Mutating a nanobody against Peptidase M23, round by round

The nanobody covers a surface of Peptidase M23 from Actinomycetes that is built mainly from beta strands and loops, with the start of the chain and a little helix also contributing. Every structure described here is a computed model, and every outcome comes from assessing the modelled interface, not from a measurement.

Target sequence: MPRADQVLTAQEGIKLANACTTKKSDPSWHWMGNYGSVYDVVNVANSRGVGVGGLVTIPNASGGGLIPTFMYY

Starting nanobody: EVQLLESGGGEVQPGGSLRLSCAASGFTFSKSLMSWYRQAPGKQREWVSTIANNGHAVYAESVKGRFTISRDNAKNTLYLQMSSLRAEDTAVYYCAKNAGYVKSLDDLQANVDYWGQGTLVTVKP

The predicted pose of the binder on its target:
């Protein structure tokens, strides 16, 4: 689980999402860390097949233009 | 119809504690990402904390270590335990159901489907 202030690259986020062994029958919202661009968030979401209904960001939560992100998988 | 009803606000001295509650209805609470926001007089609404449906929580830096968000999925209730309160915590506190859709990264309300009416917390100077 990333720390609340942790900043990830798309590659780090993809590795985090793929390391999760969550069973398909019991999905949950996962804290995915902070990202520097929306493109990084989308790349992580696509790597796990997370659709728009399973993506939440919290604008302005950390300041500095970072994108705090939760995903449902 | 979705309803979010906050309670538990009031006056408290510095260093004191309060527990806020938010009764939720009209949606599947146990599958929702839930948040607390606050708005101080003359300021924009700011994020306080978010909790996933499995209990994982994230906090704004200004409240980390002092506030605890929690949920009871059986009772459809969201909580915020506030301790070590400071004058700068004085605000109207809002329960929020997060949207599962990102509309805009610049819009503070883009990730909220529904807001509660708010409950006032006043920390005396």
């Amino acid at each position: 689980m990333p720390r609340a202030d942790q900043v990830l690259t798309a590659q780090e986020g993809i590795k985090l999402a793929n390391a999760c062994t969550t069973k398909k029958s019991d999905p949950s919202w996962h804290w995915m860390g902070n990202y520097g661009s929306v493109y990084d968030v989308v790349n992580v979401a696509n790597s796990r097949g997370v659709g728009v209904g399973g993506l939440v960001t919290i604008p302005n939560a950390s300041g500095g233009g970072l994108i705090p992100t939760f995903m449902y998988y | 119809e979705v309803q979010l009803l906050e309670s538990g606000g009031g006056e408290v001295q510095p260093g004191g504690s309060l527990r806020l509650s938010c009764a939720a209805s009209g949606f599947t609470f146990s599958k929702s990402l839930m948040s607390w926001y606050r708005q101080a007089p003359g300021k924009q609404r700011e994020w306080v904390s978010t909790i996933a449906n499995n209990g994982h929580a994230v906090y704004a830096e200004s409240v980390k270590g002092r506030f605890t968000i929690s949920r009871d999925n059986a009772k459809n209730t969201l909580y915020l335990q506030m301790s070590s309160l400071r004058a700068e915590d004085t605000a109207v506190y809002y329960c929020a159901k997060n949207a599962g859709y990102v509309k805009s990264l610049d819009d503070l309300q883009a990730n909220v489907d529904y807001w509660g009416q708010g409950t006032l917390v006043t920390v005396k100077p």

Residues are numbered sequentially along each chain, without an antibody numbering scheme. Each round mutates the running best, which at first is the starting nanobody, a design that cannot be placed reliably on the target.

Round 1 makes N98L in CDR3, and the variant ranks higher than the start. The nanobody now settles into a defined position, with L98 just grazing target V56. A hydrophobic side chain plausibly suits the neighborhood of that valine better than a polar amide, although so light a contact may not be the whole explanation. N98L is carried forward.

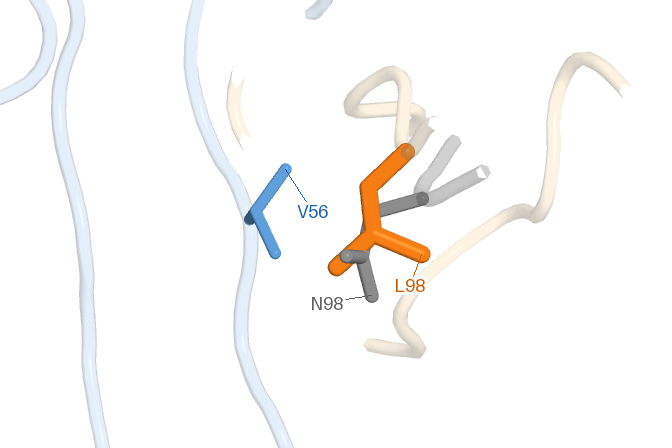
N98L beside target V56, with the old side chain in gray, the new one in orange and the target in blue. Only one of the repeated predictions is pictured each time, with dashes for its possible hydrogen bonds; a bond that most other predictions lack is treated as absent in the text.

Round 2 tries H56N in CDR2, which is predicted to be deleterious. In the running best, H56 lies against target M1 and W31 and forms a hydrogen bond with W31. With asparagine, the placement of the nanobody becomes uncertain. An amide can still make hydrogen bonds, so the loss probably concerns the packing surface of the ring. Histidine stays.

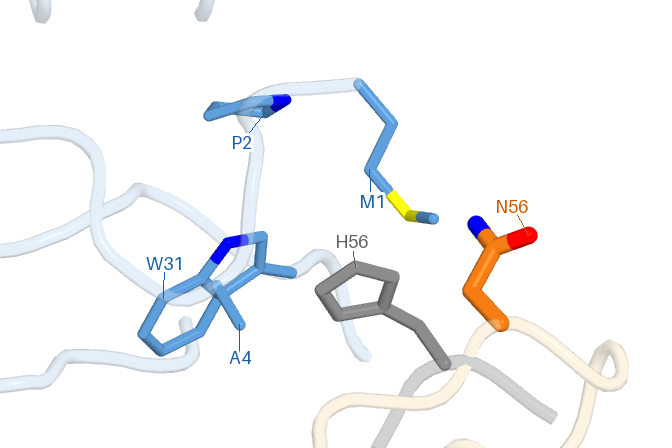
H56N with target M1, P2, A4 and W31.

Round 3 combines T50L in CDR2 with L105F in CDR3, and the pair ranks far lower. Beforehand, T50 rests against target I58 and F70, and L105 against target V42; afterwards there is no dependable model of the complex. Both replacements are larger and may crowd their sites, but their effects cannot be separated. Neither is kept.

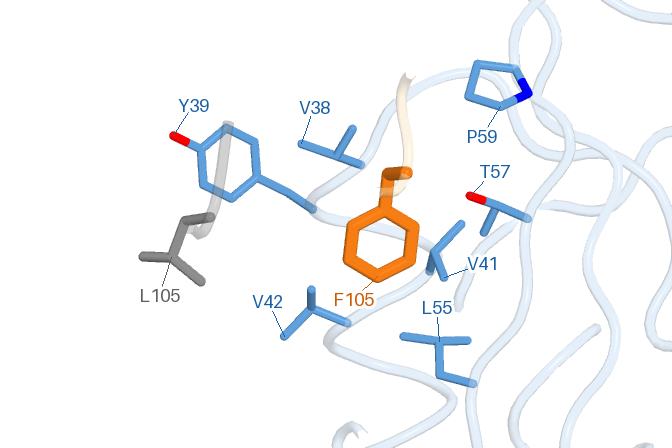
L105F overlaid on the earlier design's pose, near target V38, V41, V42 and L55.

In round 4, L33T in CDR1 and D106L in CDR3 are together predicted to be severely damaging. L33 normally meets a hydrophobic cluster on the target's strands, W29, V56 and F70, whereas D106 has no consistent partner. The variant loses its defined binding position. Shortening the leucine to a more polar threonine is the likelier cause, though D106L could also disturb its loop. Both are dropped.

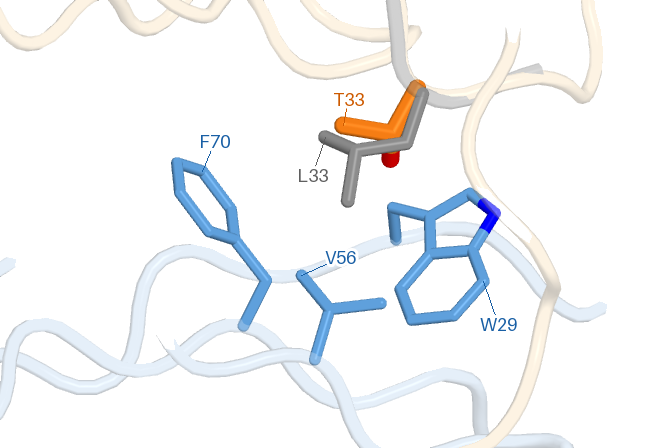
L33T superimposed on the earlier design's pose, with target W29, V56 and F70.

Round 5 pairs T50I with D106V, giving what is expected to be a much weaker binder. No reliable complex emerges. Of the two original residues, only T50 steadily touches the target, at I58 and F70. Isoleucine retains threonine's branching but adds bulk and removes the hydroxyl, either of which might matter. The second mutation leaves the cause open, and the running best is unchanged.

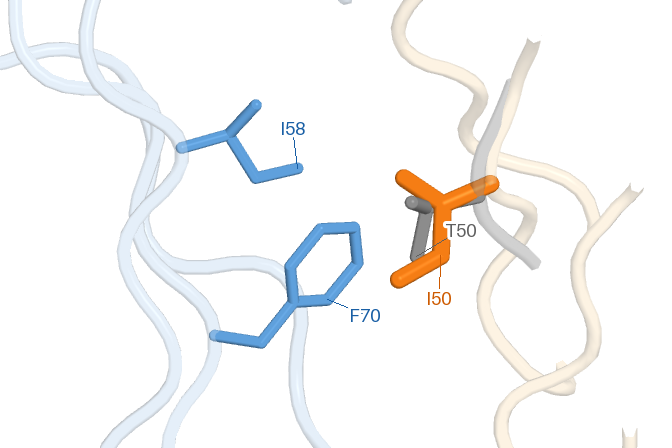
T50I next to target I58 and F70.

Round 6 introduces N53F in CDR2, which is computed to be strongly unfavorable. N53 sits against target S28 and makes a hydrogen bond to the backbone of target W29. Phenylalanine's side chain cannot make that bond, and the variant finds no clear placement. This site seems to suit a compact polar group, and asparagine is retained.

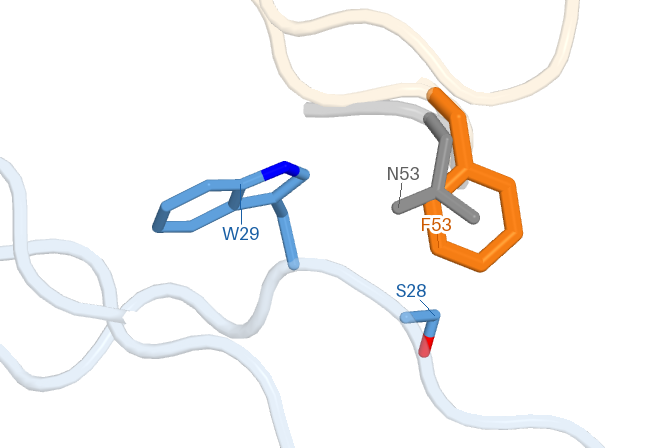
N53F alongside target S28 and W29.

Round 7 changes two CDR3 residues, G100P and N111G, and the result is predicted to be neutral. G100 only brushes several target residues, while P100 packs against target G53 and V56. G111 lightly touches target P59, where N111 had no lasting contact.

Elsewhere, binder Y37 gains a hydrogen bond to the backbone of target P59, and binder N54 meets target S28. Against this, binder E61 approaches the similarly charged target D5, binder A52 leaves target F70, and binder A110 loses a backbone hydrogen bond with target T57. The gains and losses may simply cancel. The pair is not adopted.

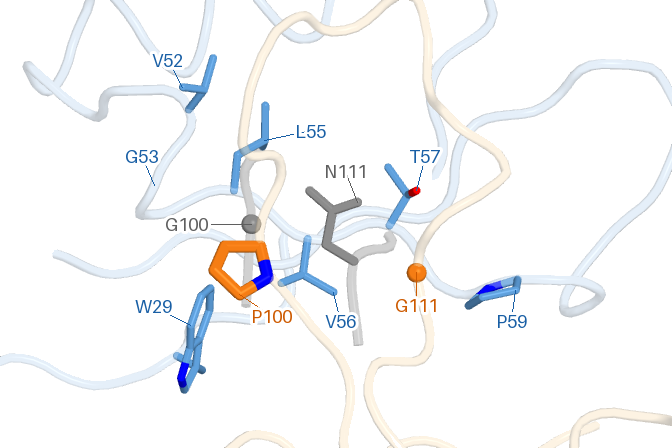
G100P and N111G with target residues including G53, V56, T57 and P59.

Round 8 brings L33N together with N53R, and the design ranks far below the running best. It has no trustworthy binding position. One mutation puts a polar amide where leucine covered target W29, V56 and F70; the other puts a long, charged side chain where asparagine bonded to the W29 backbone. Either could account for the loss, and both are discarded.

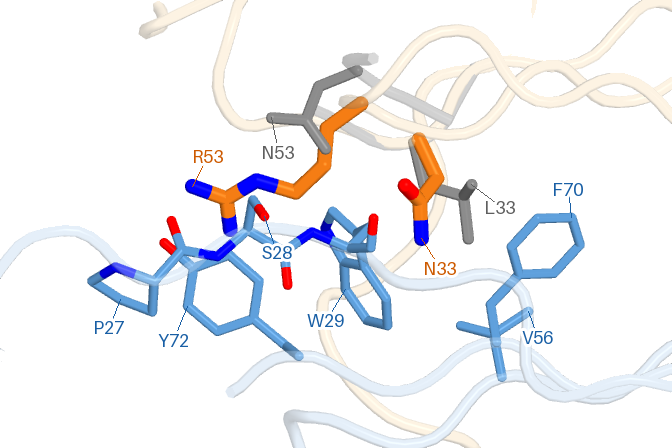
L33N and N53R laid onto the earlier design's pose, near target S28, W29, V56 and F70.

Round 9 tests H56F, which is predicted to be beneficial. Phenylalanine keeps histidine's packing with target M1 and W31 and also reaches target A4. It gives up the hydrogen bond to W31, while binder T50 loses contact with target I58 and binder A52 with target W29. Read alongside H56N, this suggests that a hydrophobic ring is worth more here than a hydrogen bond. H56F joins the running best.

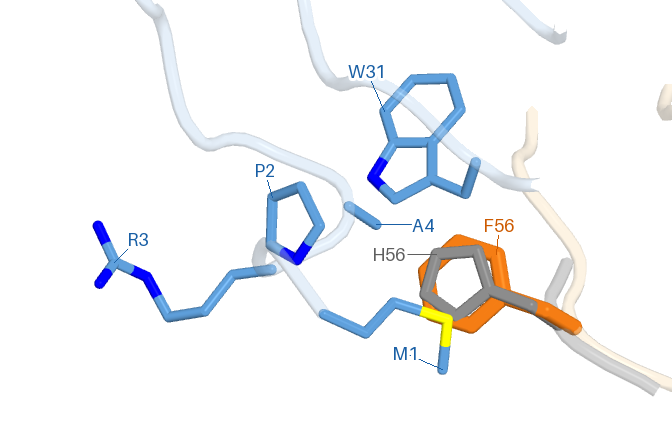
H56F among target M1, P2, R3, A4 and W31.

With V58I in CDR2 and Y101R in CDR3, the round 10 variant is expected to be a stronger binder. Binder I58 touches the same target residues as valine did, A4, W31 and F70, and its extra carbon may fill the space more fully. Y101 had packed against target L55 and T57, with a hydrogen bond to T57 and backbone hydrogen bonds to target V52 and L55. R101 merely skims V52. Those losses offer no explanation for a gain, and neither mutation can be credited alone. Both are carried forward.

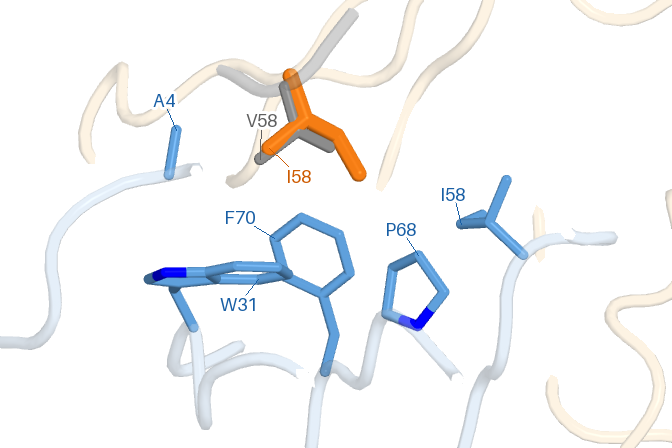
Binder V58I facing target A4, W31, I58, P68 and F70.

Round 11 makes the single binder mutation I58A, and it is predicted to be highly deleterious. Alanine removes most of the side chain that met target A4, W31 and F70, and the complex is no longer well defined. Because nothing else changes, this is good evidence that the modelled interface depends on hydrophobic bulk at this position. Isoleucine stays.

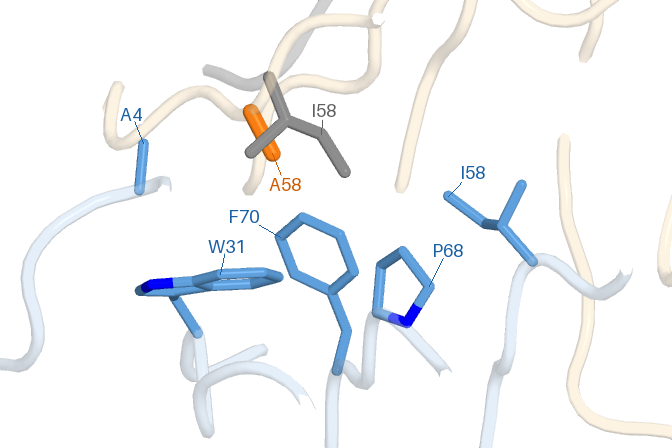
Binder I58A with target residues including A4, W31 and F70.

Round 12 couples F56Y with I58A and ranks far lower than the running best. The original side chains share target A4 and W31, and the variant cannot be positioned with confidence. Since I58A alone is enough to cause such a drop, the round says little about tyrosine beyond its failure to compensate. Neither mutation is kept.

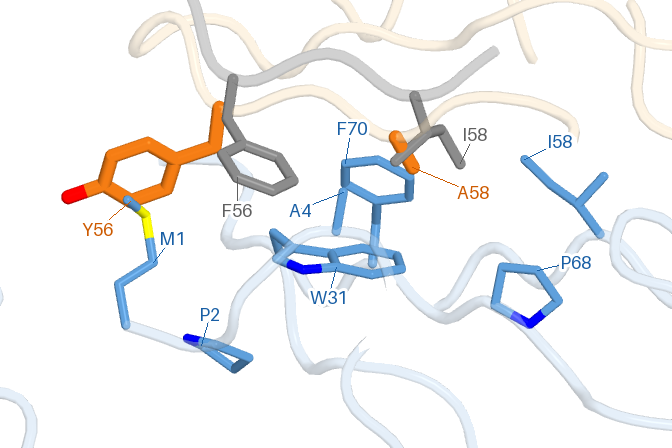
Binder F56Y and I58A near target M1, A4, W31 and F70.

In round 13, F56W is computed to be unfavorable. Tryptophan preserves the contacts with target M1, A4 and W31 and adds target R3, so the contacts alone do not explain the result. The larger ring may fit less comfortably, and touching more residues need not improve an interface. Phenylalanine remains.

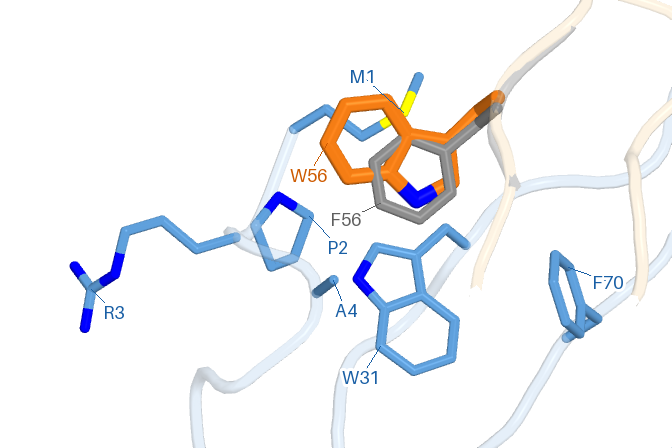
F56W with target M1, R3, A4 and W31 among the residues drawn.

Round 14 applies T50M and F56S, a combination predicted to be very damaging. In the running best, T50 touches target F70 and F56 covers target M1, A4 and W31; the variant has no settled position. Losing the ring is a plausible cause, given H56N, but the longer methionine may contribute too. Both are set aside.

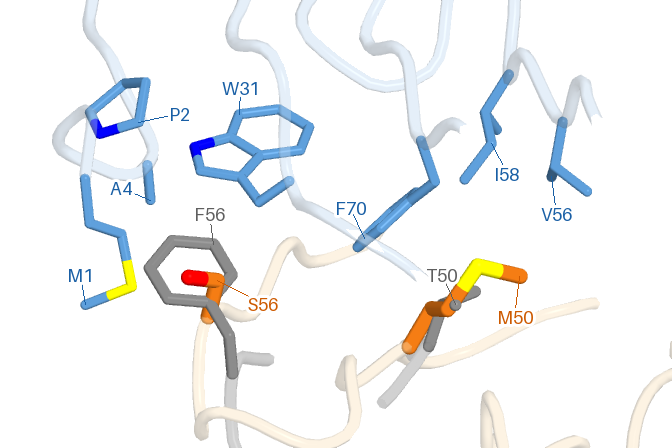
F56S and T50M near target M1, A4, W31, I58 and F70.

Round 15 tries L33Y, and the design is expected to be a far weaker binder. Leucine's packing against target W29, V56 and F70 gives way to an uncertain complex. Tyrosine may be too large, or its hydroxyl poorly accommodated. Together with the paired threonine and asparagine variants, this points to a site that needs both moderate size and nonpolar character. L33 is retained.

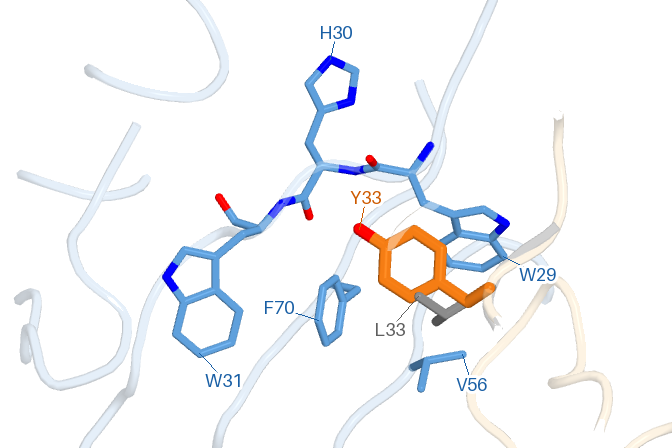
L33Y placed on the earlier design's pose, with target W29, H30, W31, V56 and F70.

Round 16 makes S32Y in CDR1, which ranks lower. Serine and tyrosine both make only glancing contact with target W29, so the ring adds no real packing. Meanwhile, binder N53 loses its hydrogen bond to the W29 backbone, which may be the cost. The running best keeps serine.

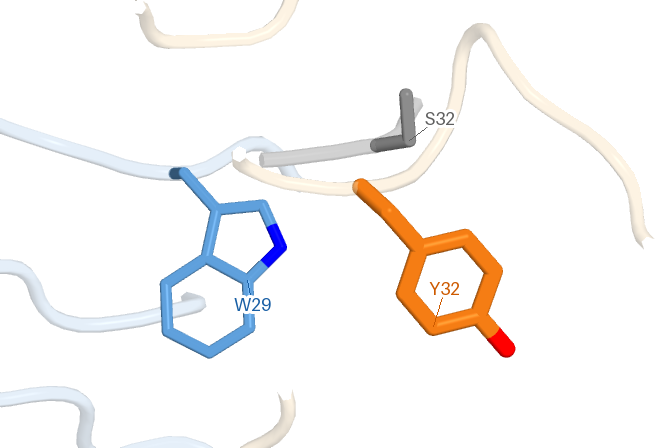
S32Y beside target W29.

Round 17 introduces L108Y in CDR3, and it is predicted to be advantageous. L108 lay against target V38, V41 and T57, with a hydrogen bond from its backbone to T57, yet Y108 has no persistent target contact. Binder T50 does regain its packing with target I58. The local contacts do not explain the gain, which may come indirectly from a shift in the loop or in how the nanobody sits. L108Y is carried forward.

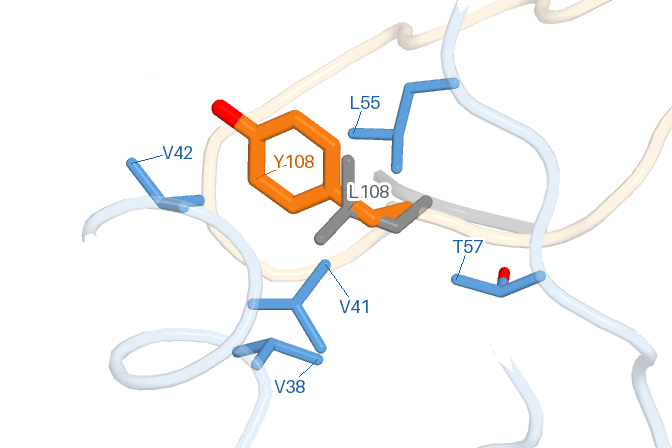
L108Y with target V38, V41, V42, L55 and T57.

Round 18 tests the binder mutation I58L, which is computed to be unfavorable. Leucine retains contact with target A4, W31 and F70 and adds target P68, while binder F56 now reaches target F70. The longer contact list does not account for the decline. As the two side chains are the same size, isoleucine's branching near the backbone may give the better shape. The mutation is not kept.

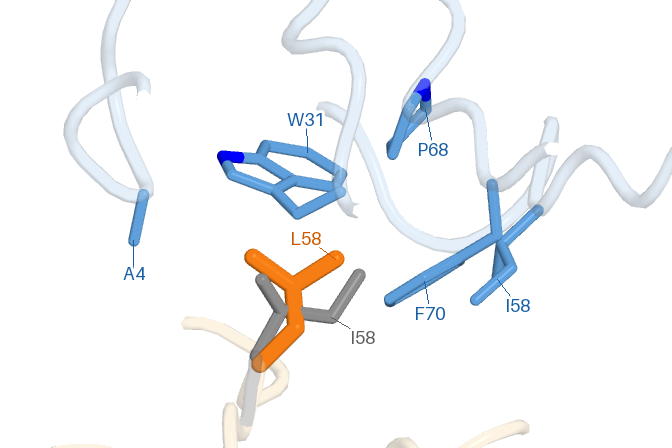
Binder I58L among target A4, W31, I58, P68 and F70.

The best design overall is the one from round 17, carrying N98L, H56F, V58I, Y101R and L108Y. It ranks far higher than the start, and its interface is predicted with moderate confidence.

Final nanobody: EVQLLESGGGEVQPGGSLRLSCAASGFTFSKSLMSWYRQAPGKQREWVSTIANNGFAIYAESVKGRFTISRDNAKNTLYLQMSSLRAEDTAVYYCAKLAGRVKSLDDYQANVDYWGQGTLVTVKP

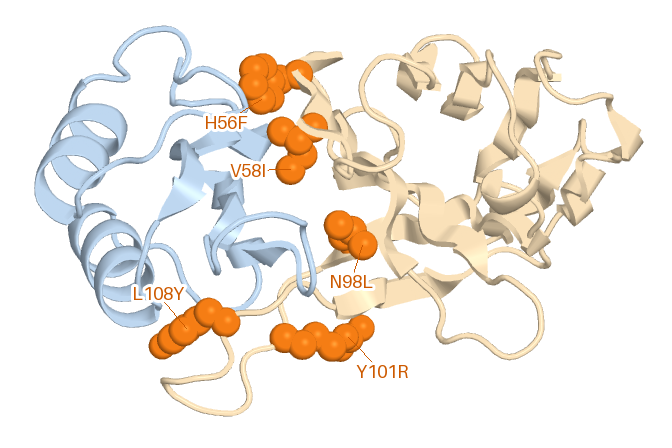
The whole final complex, with the target in pale blue, the binder in pale orange and side chains that differ from the start as orange spheres.

The predictions favor a binder that covers target W29, W31, V56 and F70 with closely fitted hydrophobic side chains, mostly from CDR1 and CDR2. On the binder, that means leucine at 33, phenylalanine at 56 and isoleucine at 58, supported by leucine at 98 in CDR3. The small binder residues T50 and A52 also meet target F70, while framework W47 covers target I58 and A61, and binder V102 meets target V52.

Beside this patch, the models favor keeping binder N53 for its hydrogen bond to the target W29 backbone. They also show a salt bridge from binder K31 to target D26, though no round tests it. Tyrosine is preferred to leucine at binder position 108 for reasons that remain unclear, and R101 is supported only in combination with V58I.

The predictions argue against shrinking binder position 58 or changing its branching, against a small polar residue or tryptophan at 56, and against bulky aromatics at 32, 33 and 53. Larger residues at 50 and small polar ones at 33 also look risky, although they appear only in paired mutations. Across this surface, a matching size and shape appears to count for more than extra contacts.